Designing a minibinder against the DNA-binding protein DRN27_05060

The target was the DNA-binding protein DRN27_05060, or possibly one domain of it, and its site was a largely helical surface mixing hydrophobic and charged side chains.

Target sequence: MDEELEKLRKKRIQELQQEEQLQQSMEGQEEQQKQFEEQKKMILRSVLTPKARERLNNIKLARPNICDEIENQLIMLAQSGRLNQKIDDDQLRQLLQRIIPKKRDININIKRR

Starting binder, 63 residues: SKKEESIDILRQRGPNFTPADMVFAVIFGSRKGVSQQKVMDMFEEAKKSPKAREEFIEFLESL

In silico complex, binder last:
């Protein structure tokens, strides 16, 4: 009887420990994701002026893939030490004009040279 | 054309490449299957001499 009670107690303790480890792992993943998102925000603030960030955010609703492409390259270049100056709104506008396809290019798939 | 206009902007910059020019070149190369590292290496050389700059522009035009 005491031996069986001890087995149940040990099993219950192991179950609680397993549940705690799973919960801690899930909380760790969520915290790591939040830190990653905050790091991306800080990097983008360091390489874009406020107006440039506003422009990028406004365009993101309509063209999320283009904006993700720009943000990924900005972050990578910043982390490699390749960006010494902030990109201002005029530079970002010109960049967007150079990389966003014109409707005619999309609709007819013509390469213009 | 849009390609020619975008690359001609880089030619007009001469030694005064902007951060946005760098981002453009890397995105353009990536879309054409060129590694970021290769594009950035050529971009950094293009800052150093007119010869390397013309080679970089010719490379982009060939994509």
């Amino acid at each position: 009887m005491d031996e069986e009670l001890e087995k149940l107690r040990k099993k219950r303790i192991q179950e609680l420990q397993q549940e705690e480890q799973l919960q801690q792992s899930m909380e760790g993943q969520e915290e790591q994701q939040k830190q990653f998102e905050e790091q991306k925000k800080m990097i983008l603030r360091s390489v874009l002026t406020p107006k440039a960030r506003e422009r990028l955010n406004n365009i993101k609703l309509a063209r999320p893939n283009i904006c993700d492409e720009i943000e990924n390259q900005l972050i990578m270049l910043a982390q490699s030490g390749r960006l010494n100056q902030k990109i201002d709104d005029d530079q970002l506008r010109q960049l967007l004009q150079r990389i966003i396809p014109k409707k005619r290019d999309i609709n007819i798939n013509i390469k213009r040279r | 054309s849009k390609k020619e206009e975008s690359i001609d902007i880089l030619r007009q910059r001469g030694p005064n490449f902007t951060p946005a020019d760098m981002v453009f070149a890397v995105i353009f190369g990536s879309r054409k299957g060129v590694s970021q590292q290769k594009v950035m290496d050529m971009f950094e050389e293009a800052k150093k001499s007119p010869k390397a700059r013309e080679e970089f522009i010719e490379f982009l035009e060939s994509l």

The binder's second helix made most of the contacts, setting V23, F24 and I27 against a patch formed by target I70, L95 and I99. Binder D21 and R31 formed salt bridges with target R98 and E69, respectively. The first helix lay against target R98, and the third reached target Q73, M76, L77 and R82. Nothing was tested at the bench: all structures and effects on binding were computed.

Variant 1. V to Y at position 23, with E to Y at position 44, ranked lower than the starting design. Binder V23 had rested on target L95, whereas the tyrosine met target F36, K40 and I75 in a shifted pose. Binder Y44 reached target Q32, and the first helix lost its packing against target R98. The larger ring at 23 may not have fitted the original seat.

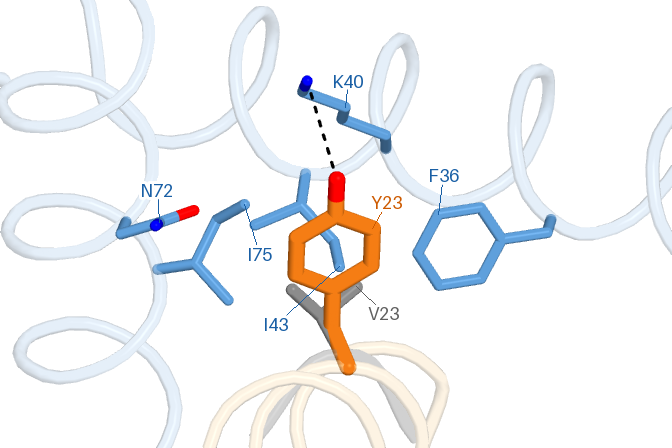
V to Y at position 23 near target F36, K40 and I75, with the old binder overlaid on the new pose (old side chain gray, new orange, target blue). These views use one predicted model apiece and draw its polar contacts as dashes; only those that persist from model to model count as bonds in the text.

Variant 2. A to F at position 20, with E to Y at position 44, brought a large predicted loss. Binder A20 had sat against target Q91, while binder E44 only grazed target R82. No reliable pose emerged, so crowding by the phenylalanine was only a possibility.

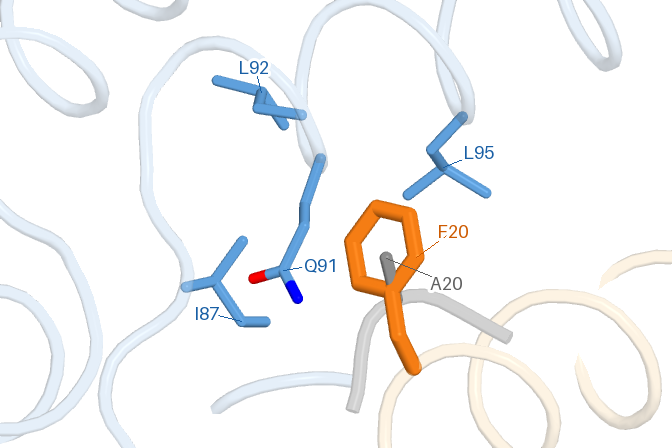
A to F at position 20, with target I87, Q91 and L95.

Variant 3. With T to N at position 18, P to Y at position 19 and M to W at position 22, computed binding fell steeply. Binder T18, in a loop, had brushed target Q91; the proline had met target I87, and the methionine target R82 and L83. The variant could not be placed with confidence, perhaps because two large rings overfilled this end of the site.

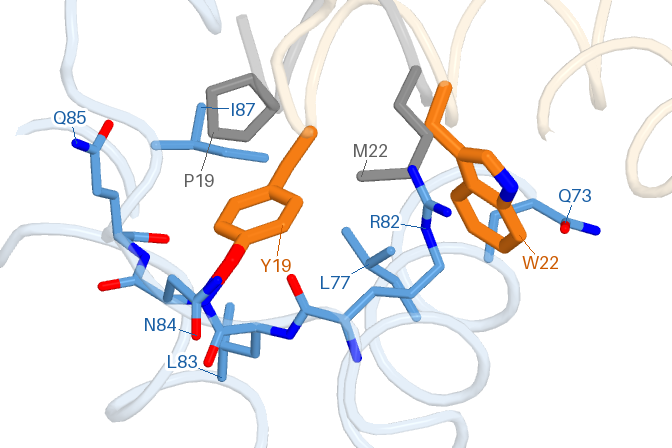
P to Y at position 19 and M to W at position 22, near target R82, L83 and I87.

Variant 4. S to A at position 6 and L to I at position 60 ranked lower. The serine had leaned on target R98, and alanine kept no stable contact. Position 60, in the fourth helix, stayed off the interface. Binder R31 also lost its hydrogen bond to the backbone of target I99.

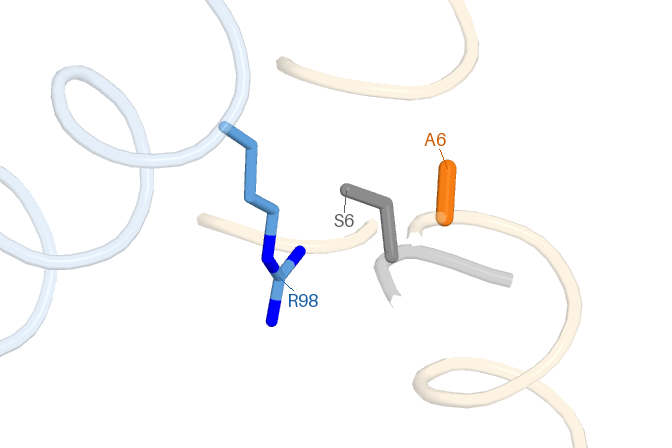
S to A at position 6, beside target R98.

Variant 5. E to D at position 5 and Q to N at position 36 gave a predicted gain and became the running best. Each shortened a side chain by one carbon while preserving its chemistry. Binder N36 still hydrogen-bonded to target Q73 and touched target M76, and position 5 remained without a stable contact. Binder V23 gained target L77 and binder M40 gained target M76, although binder K2 lost its contacts. The shorter amide may have let the helices settle closer, but neither change was tried alone.

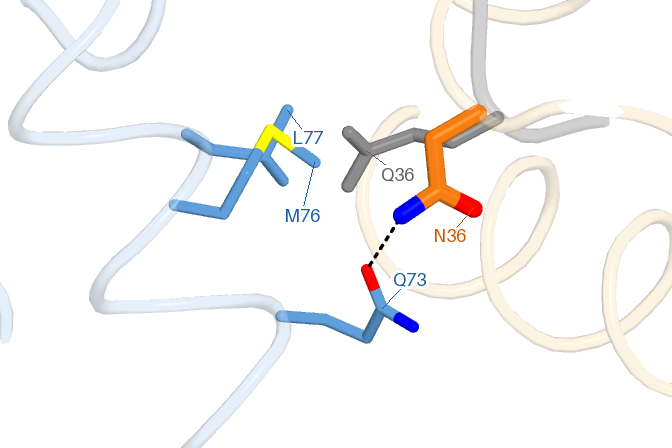
Q to N at position 36, with target Q73, M76 and L77.

Variant 6. K to Q at position 2 with F to E at position 24 sent computed binding down. The glutamine hydrogen-bonded to the backbone of target I100, and the glutamate formed a salt bridge with target R98. However, binder positions 24 and 31 both let go of target I99. New polar bonds apparently could not replace an aromatic ring covering hydrophobic surface.

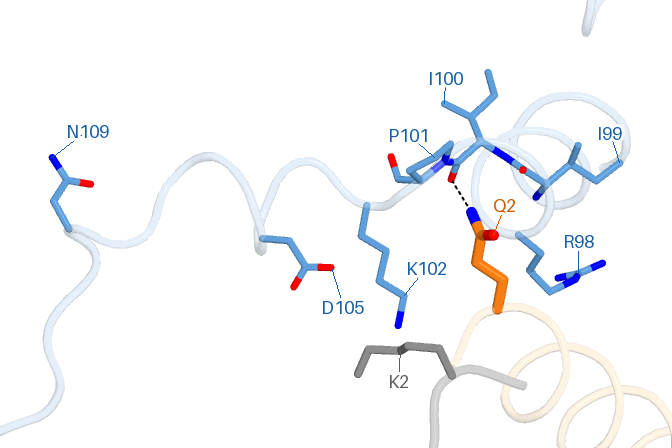
K to Q at position 2, near target R98, I99 and I100.

Variant 7. R to K at position 13 and M to K at position 40 ranked far lower. Binder M40 had lain across target M76, L77 and R82; lysine lost target M76 and the backbone hydrogen bond to target R82. Binder K13 sat close to the like charge of target R98. Lysine at 40 probably suited neither the hydrophobic surface nor the neighbouring arginine.

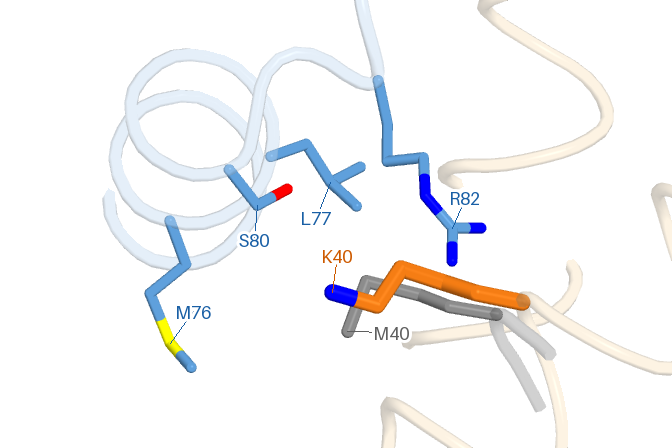
M to K at position 40, with target M76, L77 and R82.

Variant 8. A to Y at position 20 and Q to R at position 37 produced a large predicted loss. The alanine had contacted target Q91 and the glutamine had skimmed target R82, but the new pose was too uncertain to read. Bulk at 20 and repulsion at 37 were both plausible causes.

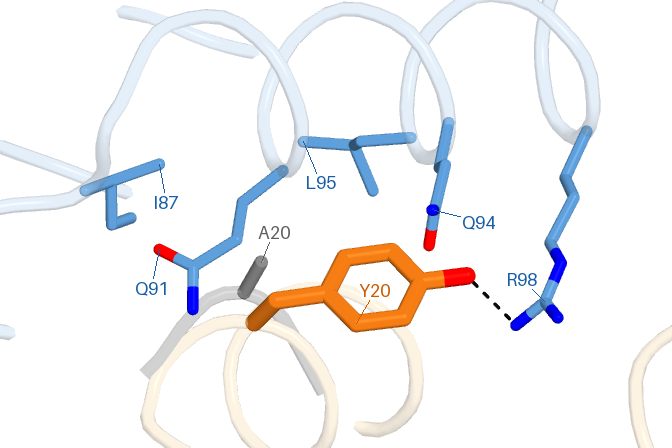
A to Y at position 20, near target I87, Q91 and L95.

Variant 9. After K to F at position 2 and A to L at position 20, computed binding dropped sharply, again without a dependable pose. Three larger residues at 20 had now fared alike with different partner changes, suggesting little room beside target Q91.

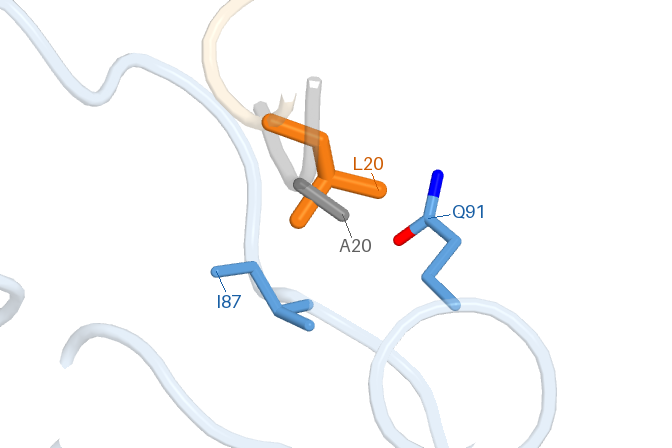
A to L at position 20, beside target I87 and Q91.

Variant 10. M to L at position 22, made alone, ranked higher and was carried into the running best. Leucine kept the methionine's contacts with target L77 and R82, and binder V26 now reached target L77 too. A branched, less flexible hydrophobic side chain may have let this stretch of helix fit more snugly.

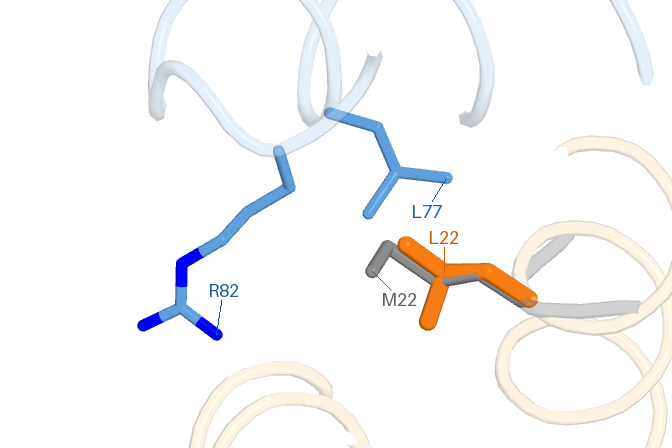
M to L at position 22, with target L77 and R82.

Variant 11. R to V at position 13, D to L at position 21 and Q to T at position 37 ranked far lower. None of the new residues held a target contact. Valine removed a like charge near target R98, but leucine abolished the salt bridge to that same arginine, probably the larger cost. Binder I9, L22 and I27 also lost some packing.

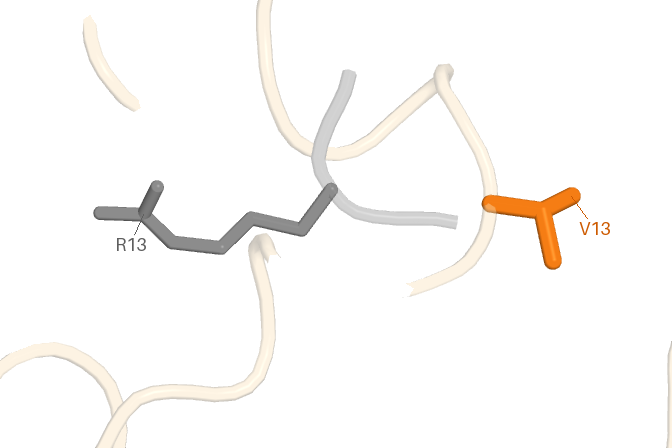
R to V at position 13, old binder overlaid on the new pose, with no target residue close enough to draw.

Variant 12. K to A at position 48 and L to V at position 60 led to a large predicted loss. Neither position engaged the target before or after. Binder R31 lost its bond to the backbone of target I99, while binder F24 and F28 gained packing. The contacts did not explain so large a fall.

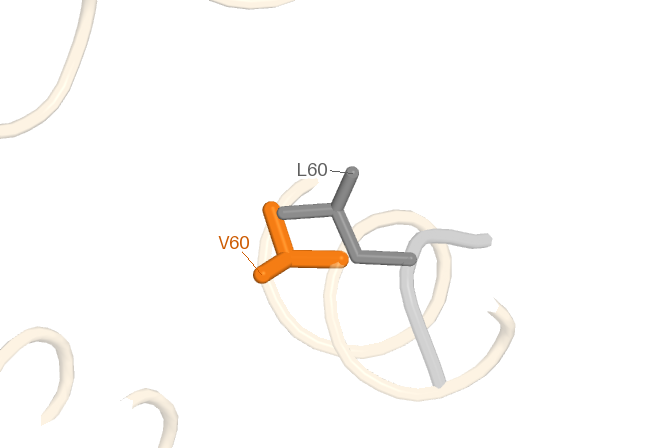
L to V at position 60, with no target residue nearby.

Variant 13. With K to M at position 2 and L to V at position 60, computed binding went far down. Like the lysine, methionine only brushed target Q97 and K102. Binder I9 left target R98, and binder R31 again lost its bond to target I99. The valine shared with variant 12 may have disturbed the binder's own packing.

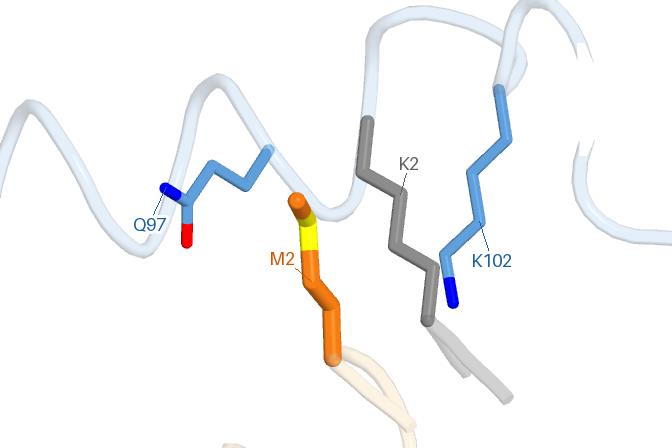
K to M at position 2 near target Q97 and K102, old binder overlaid on the new pose.

Variant 14. K to M at position 2, A to F at position 25 and L to V at position 60 ranked higher, and all three entered the running best. Binder M2 now rested on target I99, binder F24 gained target L95, and binder D5 replaced S6 against target R98. Only F25 distinguished this binder from variant 13, so it made the difference in this background, despite having no stable target contact. Its ring may have filled space within the binder, perhaps compensating for the smaller V60.

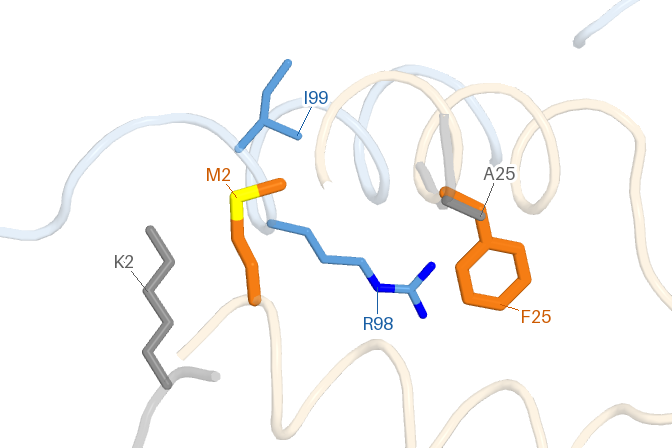
K to M at position 2 and A to F at position 25, with target R98 and I99, old binder overlaid on the new pose.

Variant 15. P to W at position 19 and M to Q at position 40 gave a large predicted loss. Tryptophan extended the proline's contacts to target R82, L83 and N84, hydrogen-bonding to the last. Glutamine bonded to target R82 but gave up target M76, and binder M2, V23 and R31 each lost a contact. Extra contact at one edge seemed to come at the expense of fit elsewhere.

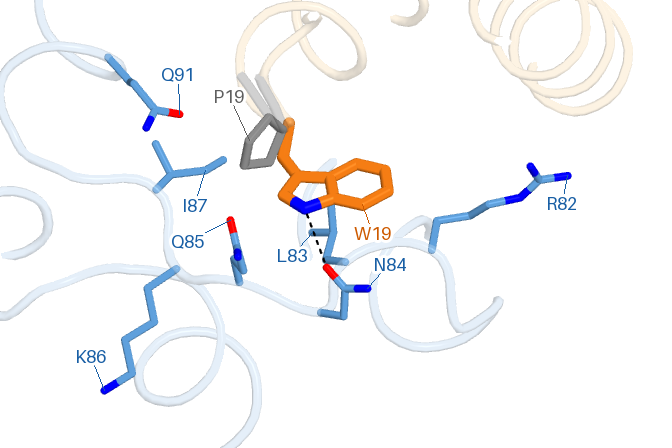
P to W at position 19, with target R82 through I87.

Variant 16. K to M at position 32 left computed binding about level, and the running best kept its lysine. Neither residue engaged the target from this spot on the second helix, which probably explained the indifference.

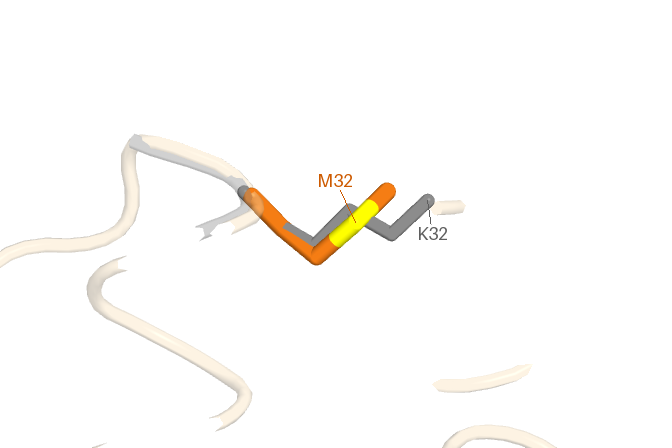
K to M at position 32, with no target residue in range.

Variant 17. I to M at position 27, S to N at position 30 and R to T at position 31 ranked lower. Methionine kept the isoleucine's contacts except target Q73, which position 30 still only grazed. Threonine, short and uncharged, lost both the salt bridge to target E69 and the bond to the backbone of target I99, a likely cost. Binder V26 and N36 also lost their interactions with target Q73.

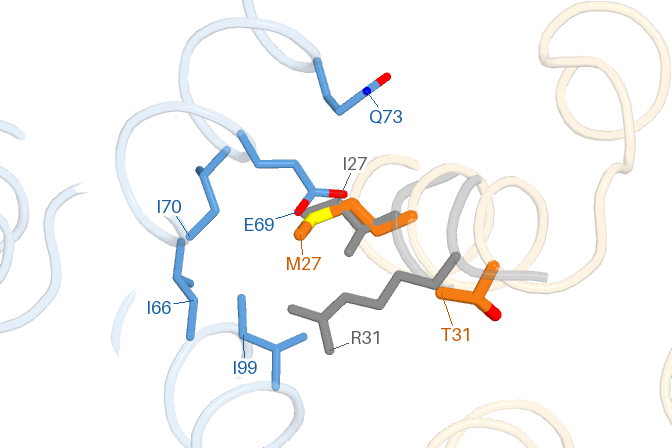
I to M at position 27 and R to T at position 31, with target E69, I70, Q73 and I99.

Variant 18. A to S at position 20 and D to E at position 21 took computed binding down. Binder S20 made a backbone hydrogen bond to target Q91 but lost the alanine's contact with target I87. Glutamate kept the charge yet scarcely reached target R98, suggesting that the salt bridge depended on side-chain length.

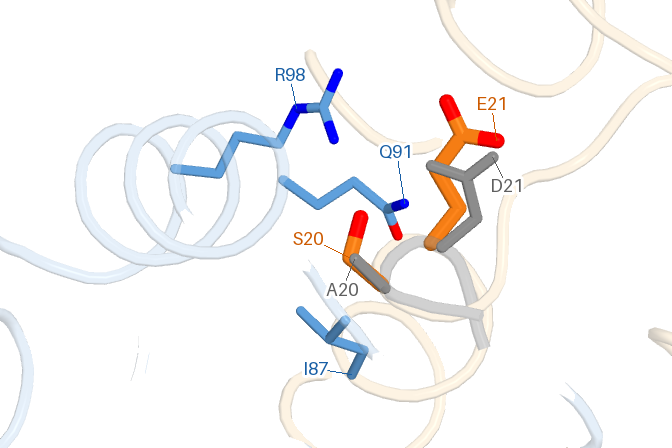
A to S at position 20 and D to E at position 21, with target I87, Q91 and R98.

The best design overall was variant 14, which ranked far higher than the start and had a confidently predicted interface. It carried D5 and N36 from variant 5, L22 from variant 10, and its own M2, F25 and V60.

Final binder: SMKEDSIDILRQRGPNFTPADLVFFVIFGSRKGVSNQKVMDMFEEAKKSPKAREEFIEFVESL

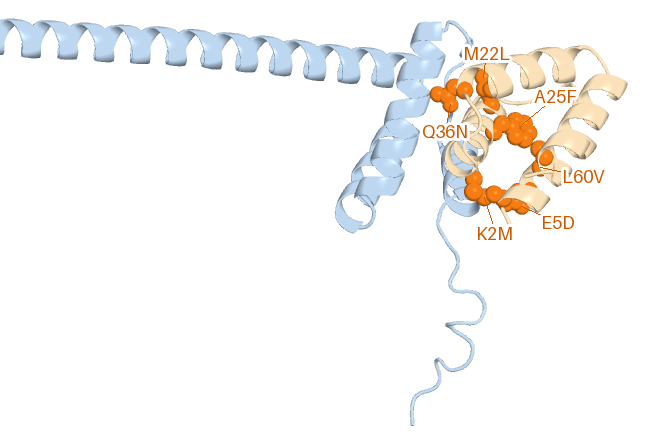
The final complex, with the target pale blue, the binder pale orange and the changed side chains as orange spheres.

Against this target, the predictions favored a hydrophobic face on the binder's second helix, with L22, V23, F24, V26 and I27 covering target I70, L77, L95 and I99. Charged residues flanked that face: a short acid at binder position 21 for target R98, and arginine at 31 for target E69 and the backbone of target I99. On the third helix they favored asparagine at 36 for target Q73 and methionine at 40 across target M76, L77 and R82. Binder positions 19 and 20 did best kept compact, and M2 with V60 came out ahead only alongside F25.

Most changes came in groups, so the cautions are inferences. The predictions disfavored bulk at binder positions 19, 20 and 23, polar or charged replacements at 24 and 40, loss of either flanking salt bridge, and changes at 60 without phenylalanine at 25.